The target was a carrier domain-containing protein from Myxococcota.

Target sequence: MEAKAHDAASIQSWCINYVARILDTAPGNINPNVEVERLGLDSSTAVALIMSLEEHLGIELMPELLFEYPTLASISKHLATKLPAAAGGA

Starting nanobody, numbered sequentially along the chain: QVQLQESGGGLVQAGGSLRLSCAASGSVRYVIDADWDRQAPGKQRELVATIKLNGRTEYADSVKGRFTISRDNAKNTVYLQMNSLKPEDTAVYYCNALILLRSREMDNYWGQGTQVTVSS

A model of the two together, with the target as the first chain:
Amino acid sequence: MEAKAHDAASIQSWCINYVARILDTAPGNINPNVEVERLGLDSSTAVALIMSLEEHLGIELMPELLFEYPTLASISKHLATKLPAAAGGA
Amino acid sequence: QVQLQESGGGLVQAGGSLRLSCAASGSVRYVIDADWDRQAPGKQRELVATIKLNGRTEYADSVKGRFTISRDNAKNTVYLQMNSLKPEDTAVYYCNALILLRSREMDNYWGQGTQVTVSS
Repeated sequence: MEAKAHDAASIQSWCINYVARILDTAPGNINPNVEVERLGLDSSTAVALIMSLEEHLGIELMPELLFEYPTLASISKHLATKLPAAAGGA
Repeated sequence: QVQLQESGGGLVQAGGSLRLSCAASGSVRYVIDADWDRQAPGKQRELVATIKLNGRTEYADSVKGRFTISRDNAKNTVYLQMNSLKPEDTAVYYCNALILLRSREMDNYWGQGTQVTVSS
């Protein structure tokens, strides 16, 4: 039926878990406000993250997004603006 | 299949300039990282310049301030602008790149080289 909606928080959490798995560390050790290069991702793993995000979100992503949005937090906020908002009833 | 093809080499007088191109063709989705290396006759291959995914560049000390590496992602092409050329810059220049394939696999490729000759 309807695909799960994505918001900045859910995208960021997904990215944190992905990066933690690649770096073989706990998700709590991943600071989403640190540039991905400083987290220890080399170019190939950074591109792999972007390609996995592309598959996860179902939209085409360009690897150079990491120039404009170099932290997990910043890229997650940006990608949330390109997707249907997670509607919240309250 | 991916091919890297260098071009732009040739004969130039000392003090002159050349711009090398390295064009990636085939199942290329994105050029991730790229290097320019050079090898003069009887010498070891030397890293000249690097450009990374994040835009970071690095240069050999012997070319800093004279050479600039750049890229055009739309054309899958990497460039080396060589200014203030000296006879010791004479070499075959090779590009090497980490390529994202359309299959989402990644691998390194080398070009066959382009000759640069700087006369005094």

All structures and outcomes described here are model-based predictions, and none has been tested experimentally.

The first variant changed the nanobody's isoleucine 32 to glycine, removing a CDR1 side chain that lay against the target's Ser43 and Val47. The change seemed to hurt predicted binding severely, and the starting design remained the parent. The variant could not be placed on the target with confidence. Lost nonpolar packing and a more flexible loop were both plausible causes.

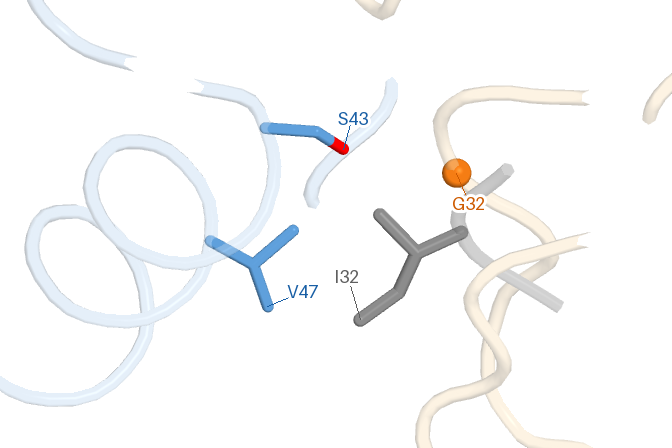
Isoleucine 32 to glycine beside Ser43 and Val47, with the old side chain in gray, the new residue in orange and the target's residues in blue. Throughout, dashed lines are the polar contacts of just the one model drawn; the text follows the consensus of the predictions, so the two can differ.

In CDR2, asparagine 54 was changed to phenylalanine. The asparagine had hydrogen-bonded to the target's Glu37 and touched Phe67. This variant was predicted to be a stronger binder, and it became the parent. The ring gave up the hydrogen bond but rested against Glu37, Ala46, Leu66 and Phe67. Covering more of this largely nonpolar patch probably repaid the loss.

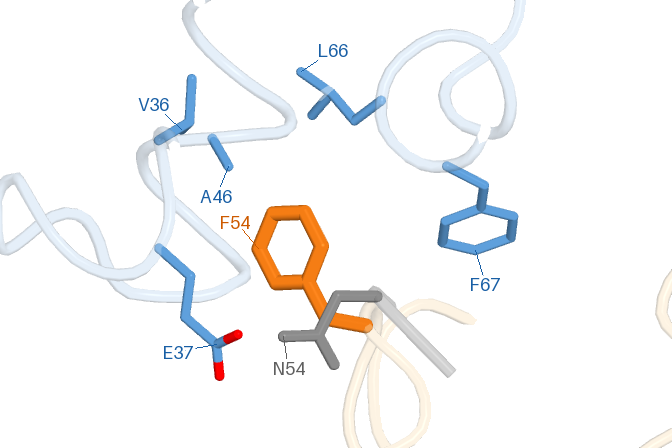
Asparagine 54 to phenylalanine, with the target's Val36, Glu37, Ala46, Leu66 and Phe67.

Isoleucine 32, still resting on the target's Ser43 and Val47, was next changed to alanine. The computed outcome, relative to the parent, was a large loss. The methyl group only grazed Val47, and the binder's Leu53 and Met106 also lost some packing. Alanine restricts a backbone more than glycine does, so missing bulk now seemed a likelier explanation than flexibility alone.

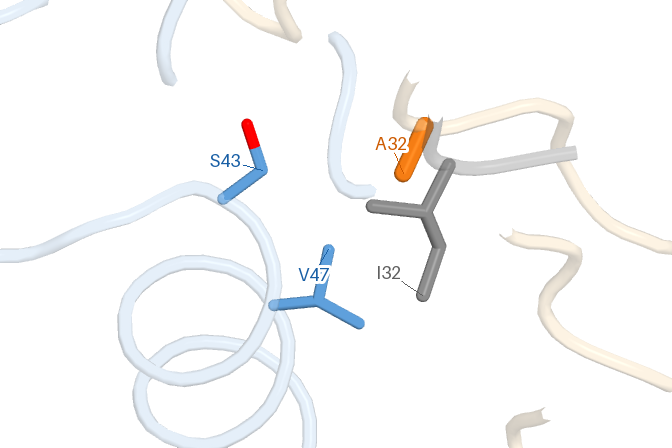
Isoleucine 32 to alanine, with the target's Ser43 and Val47.

One variant combined arginine 29 to leucine, phenylalanine 54 to arginine and arginine 56 to asparagine. In CDR1, Arg29 had packed against the target's Met51, formed a salt bridge with Glu54 and hydrogen-bonded to the Leu61 backbone. Phe54 had covered the patch around the target's Leu66, and Arg56 had paired with Glu37. Carrying all three substitutions, the binder was expected to attach about as firmly as the parent, which was retained. Leu29 touched the target's Met62 instead, and Asn56 hardly reached Glu37. Arg54 took over that salt bridge while lying along Leu66, Phe67 and Pro70. Gains may have offset losses, but the individual effects could not be separated.

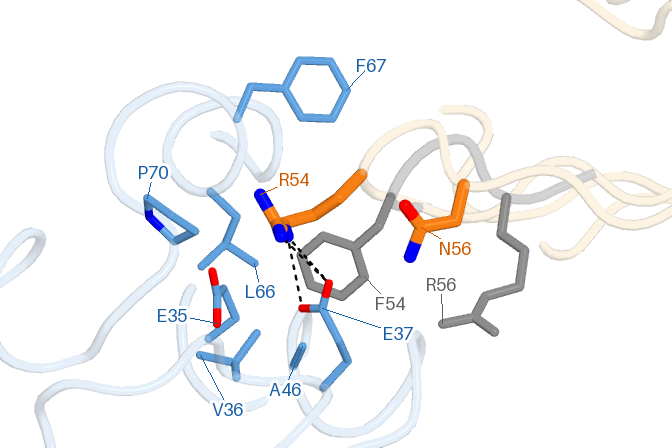
Phenylalanine 54 to arginine and arginine 56 to asparagine, with target residues including Glu37, Leu66, Phe67 and Pro70.

Arginine 29 alone was then changed to histidine, altering the contact with the target's Met51, Glu54 and Leu61. The substitution appeared to weaken predicted binding. Histidine touched only Met62. Shorter and mostly uncharged, it apparently offered too little in exchange for the packing and polar bonds of arginine.

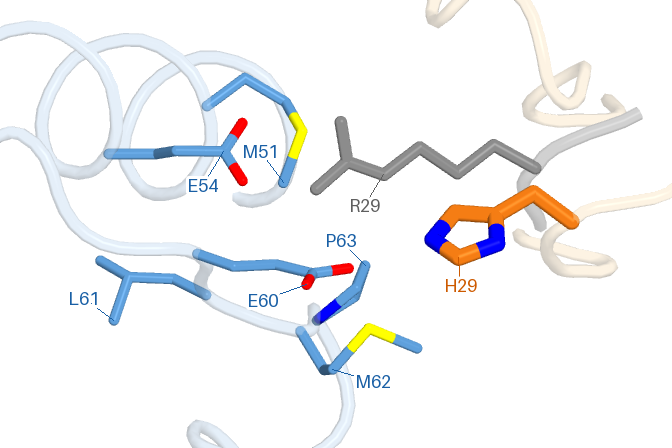
Arginine 29 to histidine, with target residues including Met51, Glu54, Leu61 and Met62.

Tyrosine 30 to asparagine, isoleucine 32 to glutamate and methionine 106 to leucine were made together. Tyr30 had lain on the target's Pro63 and Glu64, Ile32 on Ser43 and Val47, and Met106, in CDR3, on Ser44, Val47 and Ala48. The variant was predicted to be a far weaker binder than the parent. Asn30 hydrogen-bonded to Glu64 but left Pro63, and Leu106 no longer reached Ala48. Glu32 sat against Val47 and Pro63, close to the like charge of Glu64. Repulsion and burial of a carboxylate were reasonable suspects, although no one substitution could be blamed.

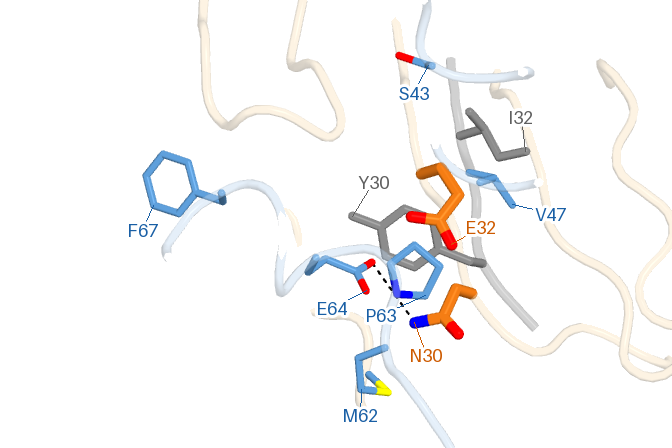
Isoleucine 32 to glutamate and tyrosine 30 to asparagine, with target residues including Val47, Pro63 and Glu64.

Isoleucine 32 to serine put a small polar group where the branched hydrocarbon had met the target's Ser43 and Val47. Compared with the parent, the modelled result was a large loss. Serine made only marginal contact with either residue. As with alanine, the side chain seemed too small to fill the space, and its hydroxyl brought no evident compensation.

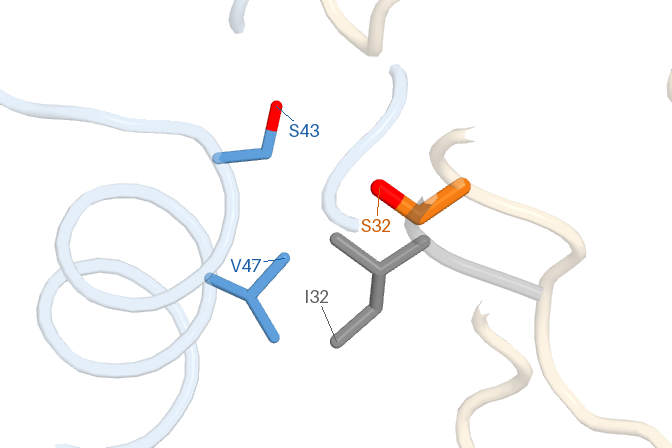
Isoleucine 32 to serine, with the target's Ser43 and Val47.

In CDR3, leucine 100, which packed against the target's Val47 and Met51, was changed to lysine. With this substitution, the binder was expected to attach much less firmly. Lysine kept Met51 but lost Val47, and several contacts of CDR1 and CDR2 rearranged. A charged group is costly to strip of water, and this one found no acidic partner to offset that cost.

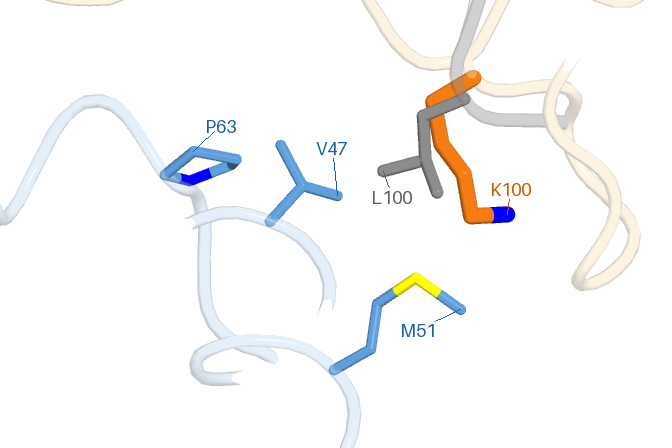
Leucine 100 to lysine, with the target's Val47, Met51 and Pro63.

Tyrosine 30 to leucine replaced the ring lying on the target's Pro63 and Glu64 with an aliphatic group. The change seemed to hurt in the model. Leucine touched the same two residues, so its contacts did not explain the result, though the binder's Leu53 slipped off Val47. A flat ring may simply have fitted the proline better.

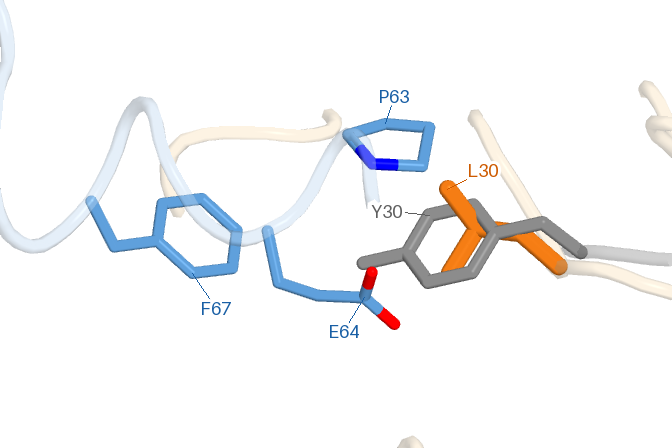
Tyrosine 30 to leucine, with the target's Pro63, Glu64 and Phe67.

Methionine 106, which spanned the target's Ser44, Val47 and Ala48, was changed to glutamine. The variant was a stronger predicted binder and became the new parent. Glutamine left Val47 and Ala48 but stayed against Ser44, hydrogen-bonding to both its side chain and its backbone. Similar in length to methionine, it presumably gained by satisfying polar groups that the thioether had merely covered.

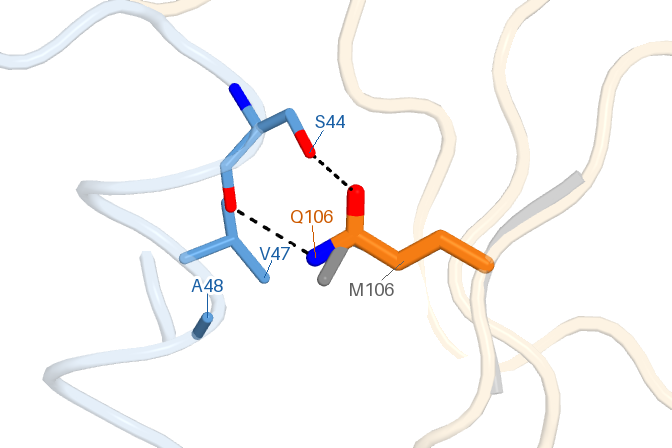
Methionine 106 to glutamine, with the target's Ser44, Val47 and Ala48.

The next variant combined isoleucine 32 to methionine, leucine 53 to isoleucine and leucine 98 to arginine. Ile32 had touched the target's Ser43 and Val47. Leu53, in CDR2, had packed on those two and Phe67, with its backbone hydrogen-bonded to Ser43, while Leu98, in CDR3, had rested on Ser44. The predicted outcome against the parent was a loss. Met32 kept both contacts and Arg98 hydrogen-bonded to Ser44, but Ile53 retained only the packing on Ser43. Branching nearer the backbone may have shortened its reach, though its share of the loss was not isolated.

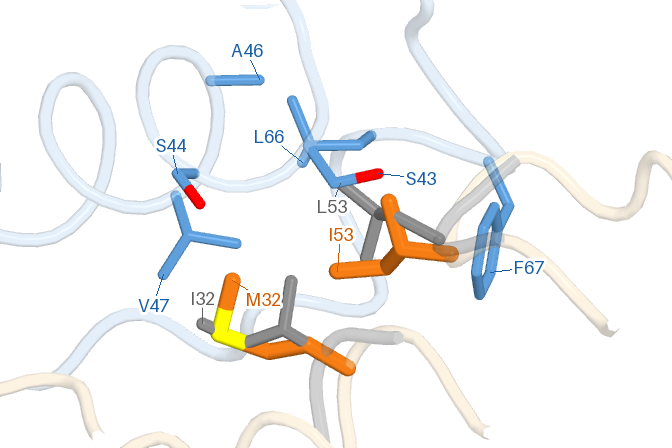
Leucine 53 to isoleucine and isoleucine 32 to methionine, with target residues including Ser43, Val47 and Phe67.

Tyrosine 30 to phenylalanine removed only the hydroxyl from the ring on the target's Pro63 and Glu64. The binder was expected to attach with about equal firmness, and the parent kept its tyrosine. Phenylalanine preserved both contacts and also touched Phe67. Taken with the leucine variant, this suggested that the ring mattered and the hydroxyl was dispensable.

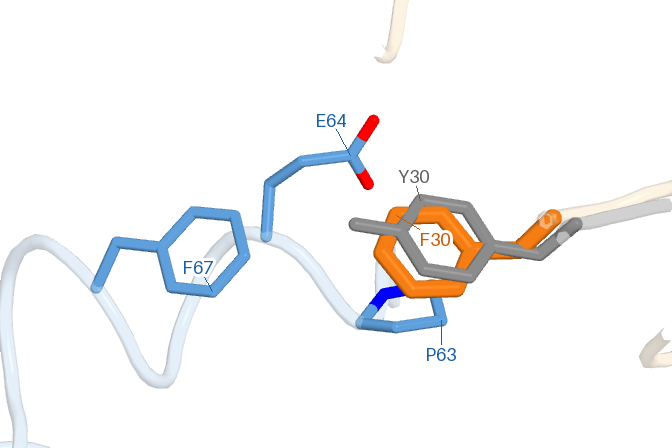
Tyrosine 30 to phenylalanine, with the target's Pro63, Glu64 and Phe67.

Glutamine 106 to asparagine shortened the amide side chain that bonded to the target's Ser44 by one methylene. The change appeared to reduce predicted binding. Asparagine still bonded to the serine side chain but missed its backbone, and the binder's Leu53 lost its hydrogen bond to Ser43 and its packing on Val47. The amide probably needed the full reach of glutamine.

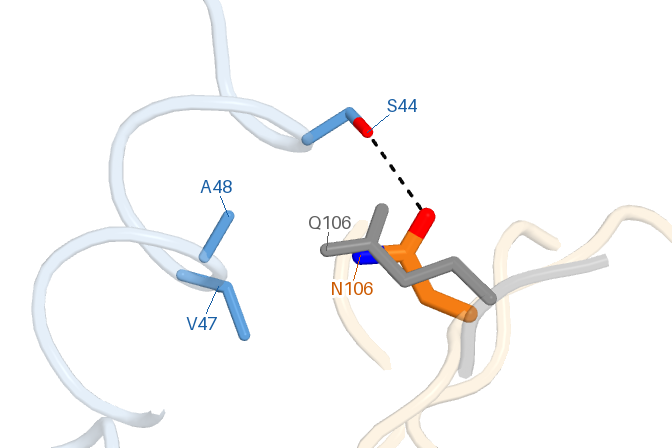
Glutamine 106 to asparagine, with the target's Ser44, Val47 and Ala48.

Tyrosine 30, on the target's Pro63 and Glu64, was then changed to lysine. This variant was modelled as a weaker binder than the parent. Lysine formed a salt bridge with Glu64 but left Pro63, and the binder's Leu53 again lost Val47. An ion pair competing with water was apparently worth less than a ring on the proline.

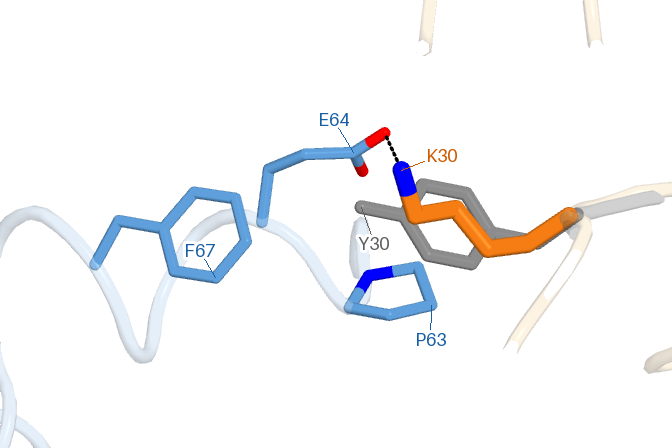
Tyrosine 30 to lysine, with the target's Pro63, Glu64 and Phe67.

Arginine 29 to lysine kept a positive charge on the side chain that engaged the target's Met51, Glu54 and Leu61 backbone. The computed outcome was a loss. Lysine retained only the packing on Met51, and the binder's Arg104 moved off that residue. Charge alone seemed insufficient, perhaps because a single amine could not span partners as the broad guanidinium group had.

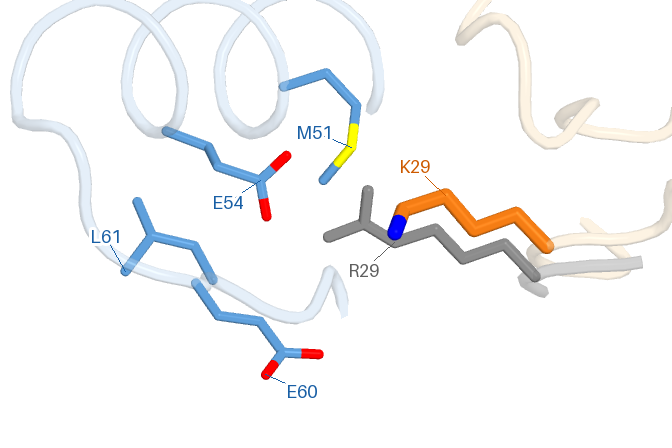
Arginine 29 to lysine, with the target's Met51, Glu54, Glu60 and Leu61.

In CDR3, arginine 104 was changed to valine. The arginine had lain against the target's Met51 and Glu54, forming a salt bridge with the latter. Carrying valine, the binder was predicted to attach about as firmly as before, and the parent was unchanged. Only the Met51 contact survived. The salt bridge therefore seemed to add little, possibly because the binder's Arg29 also paired with Glu54.

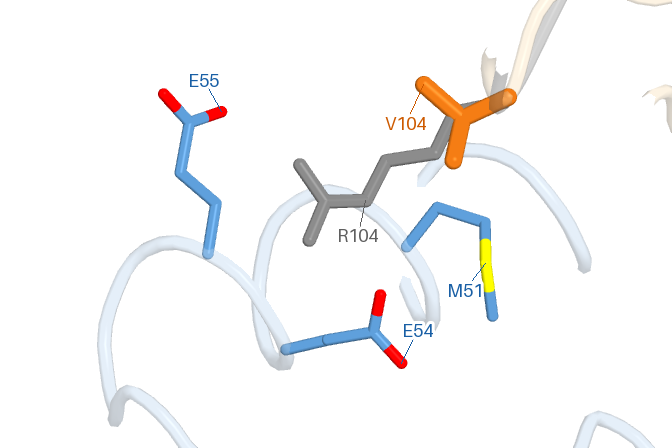
Arginine 104 to valine, with the target's Met51, Glu54 and Glu55.

Another variant combined arginine 29 to tyrosine, aspartate 33 to glutamate and leucine 53 to phenylalanine. Arg29 had engaged the target's Met51, Glu54 and Leu61. Asp33, in CDR1, had hydrogen-bonded to Ser43, and Leu53 had touched Ser43, Val47 and Phe67. Together the changes seemed to help predicted binding, and all were carried forward. Tyr29 gave up the salt bridge but kept Met51 and the bond to the Leu61 backbone, adding packing on Met62 and a hydrogen bond to Glu60. Glu33 still bonded to Ser43. Phe53 kept the contacts of leucine and extended to Ala46, Pro63 and Leu66. Broader coverage by the two rings was a plausible cause, but none of the substitutions was tested alone.

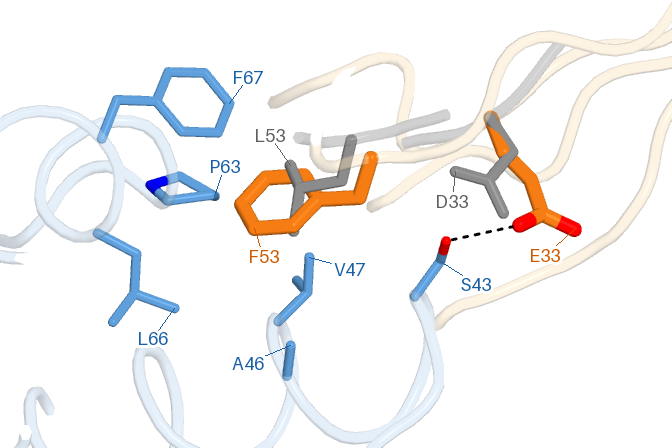
Leucine 53 to phenylalanine and aspartate 33 to glutamate, with the target's Ser43, Ala46, Val47, Pro63, Leu66 and Phe67.

This variant was the best design overall, with a confidently modelled interface and predicted binding far better than at the start. It differed from the starting nanobody by Tyr29, Glu33, Phe53, Phe54 and Gln106.

Final sequence: QVQLQESGGGLVQAGGSLRLSCAASGSVYYVIEADWDRQAPGKQRELVATIKFFGRTEYADSVKGRFTISRDNAKNTVYLQMNSLKPEDTAVYYCNALILLRSREQDNYWGQGTQVTVSS

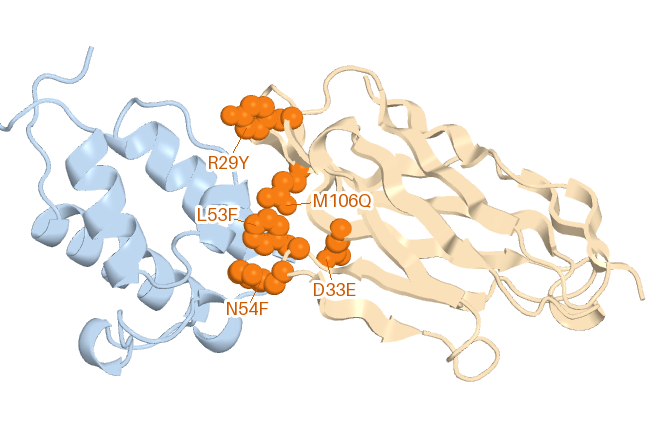
The final complex, with the target in pale blue, the binder in pale orange and the side chains that differ from the start as orange spheres.

The predictions favored a binder that covered the target's nonpolar helical surface, from Ala46, Val47 and Met51 across to Pro63, Leu66 and Phe67. That meant branched hydrocarbons at binder positions 32 and 100 against Val47, an aromatic ring at 30 on Pro63, and phenylalanine at 54 near Leu66. Phenylalanine at 53 and tyrosine at 29 fitted this pattern, although they were supported only in combination.

Polar groups were favored where their reach matched a partner, most clearly glutamine at 106 against the target's Ser44. The binder's Glu33 and the backbone of Phe53 also bonded to Ser43. Salt bridges were less decisive: Arg56 kept its pairing with the target's Glu37, but either bridge to Glu54 could be given up in some variant. The predictions argued against small residues at 32, lysine at 100, leucine or lysine at 30, histidine or lysine at 29 and a shorter amide at 106, and more tentatively against an acidic side chain near the target's Glu64.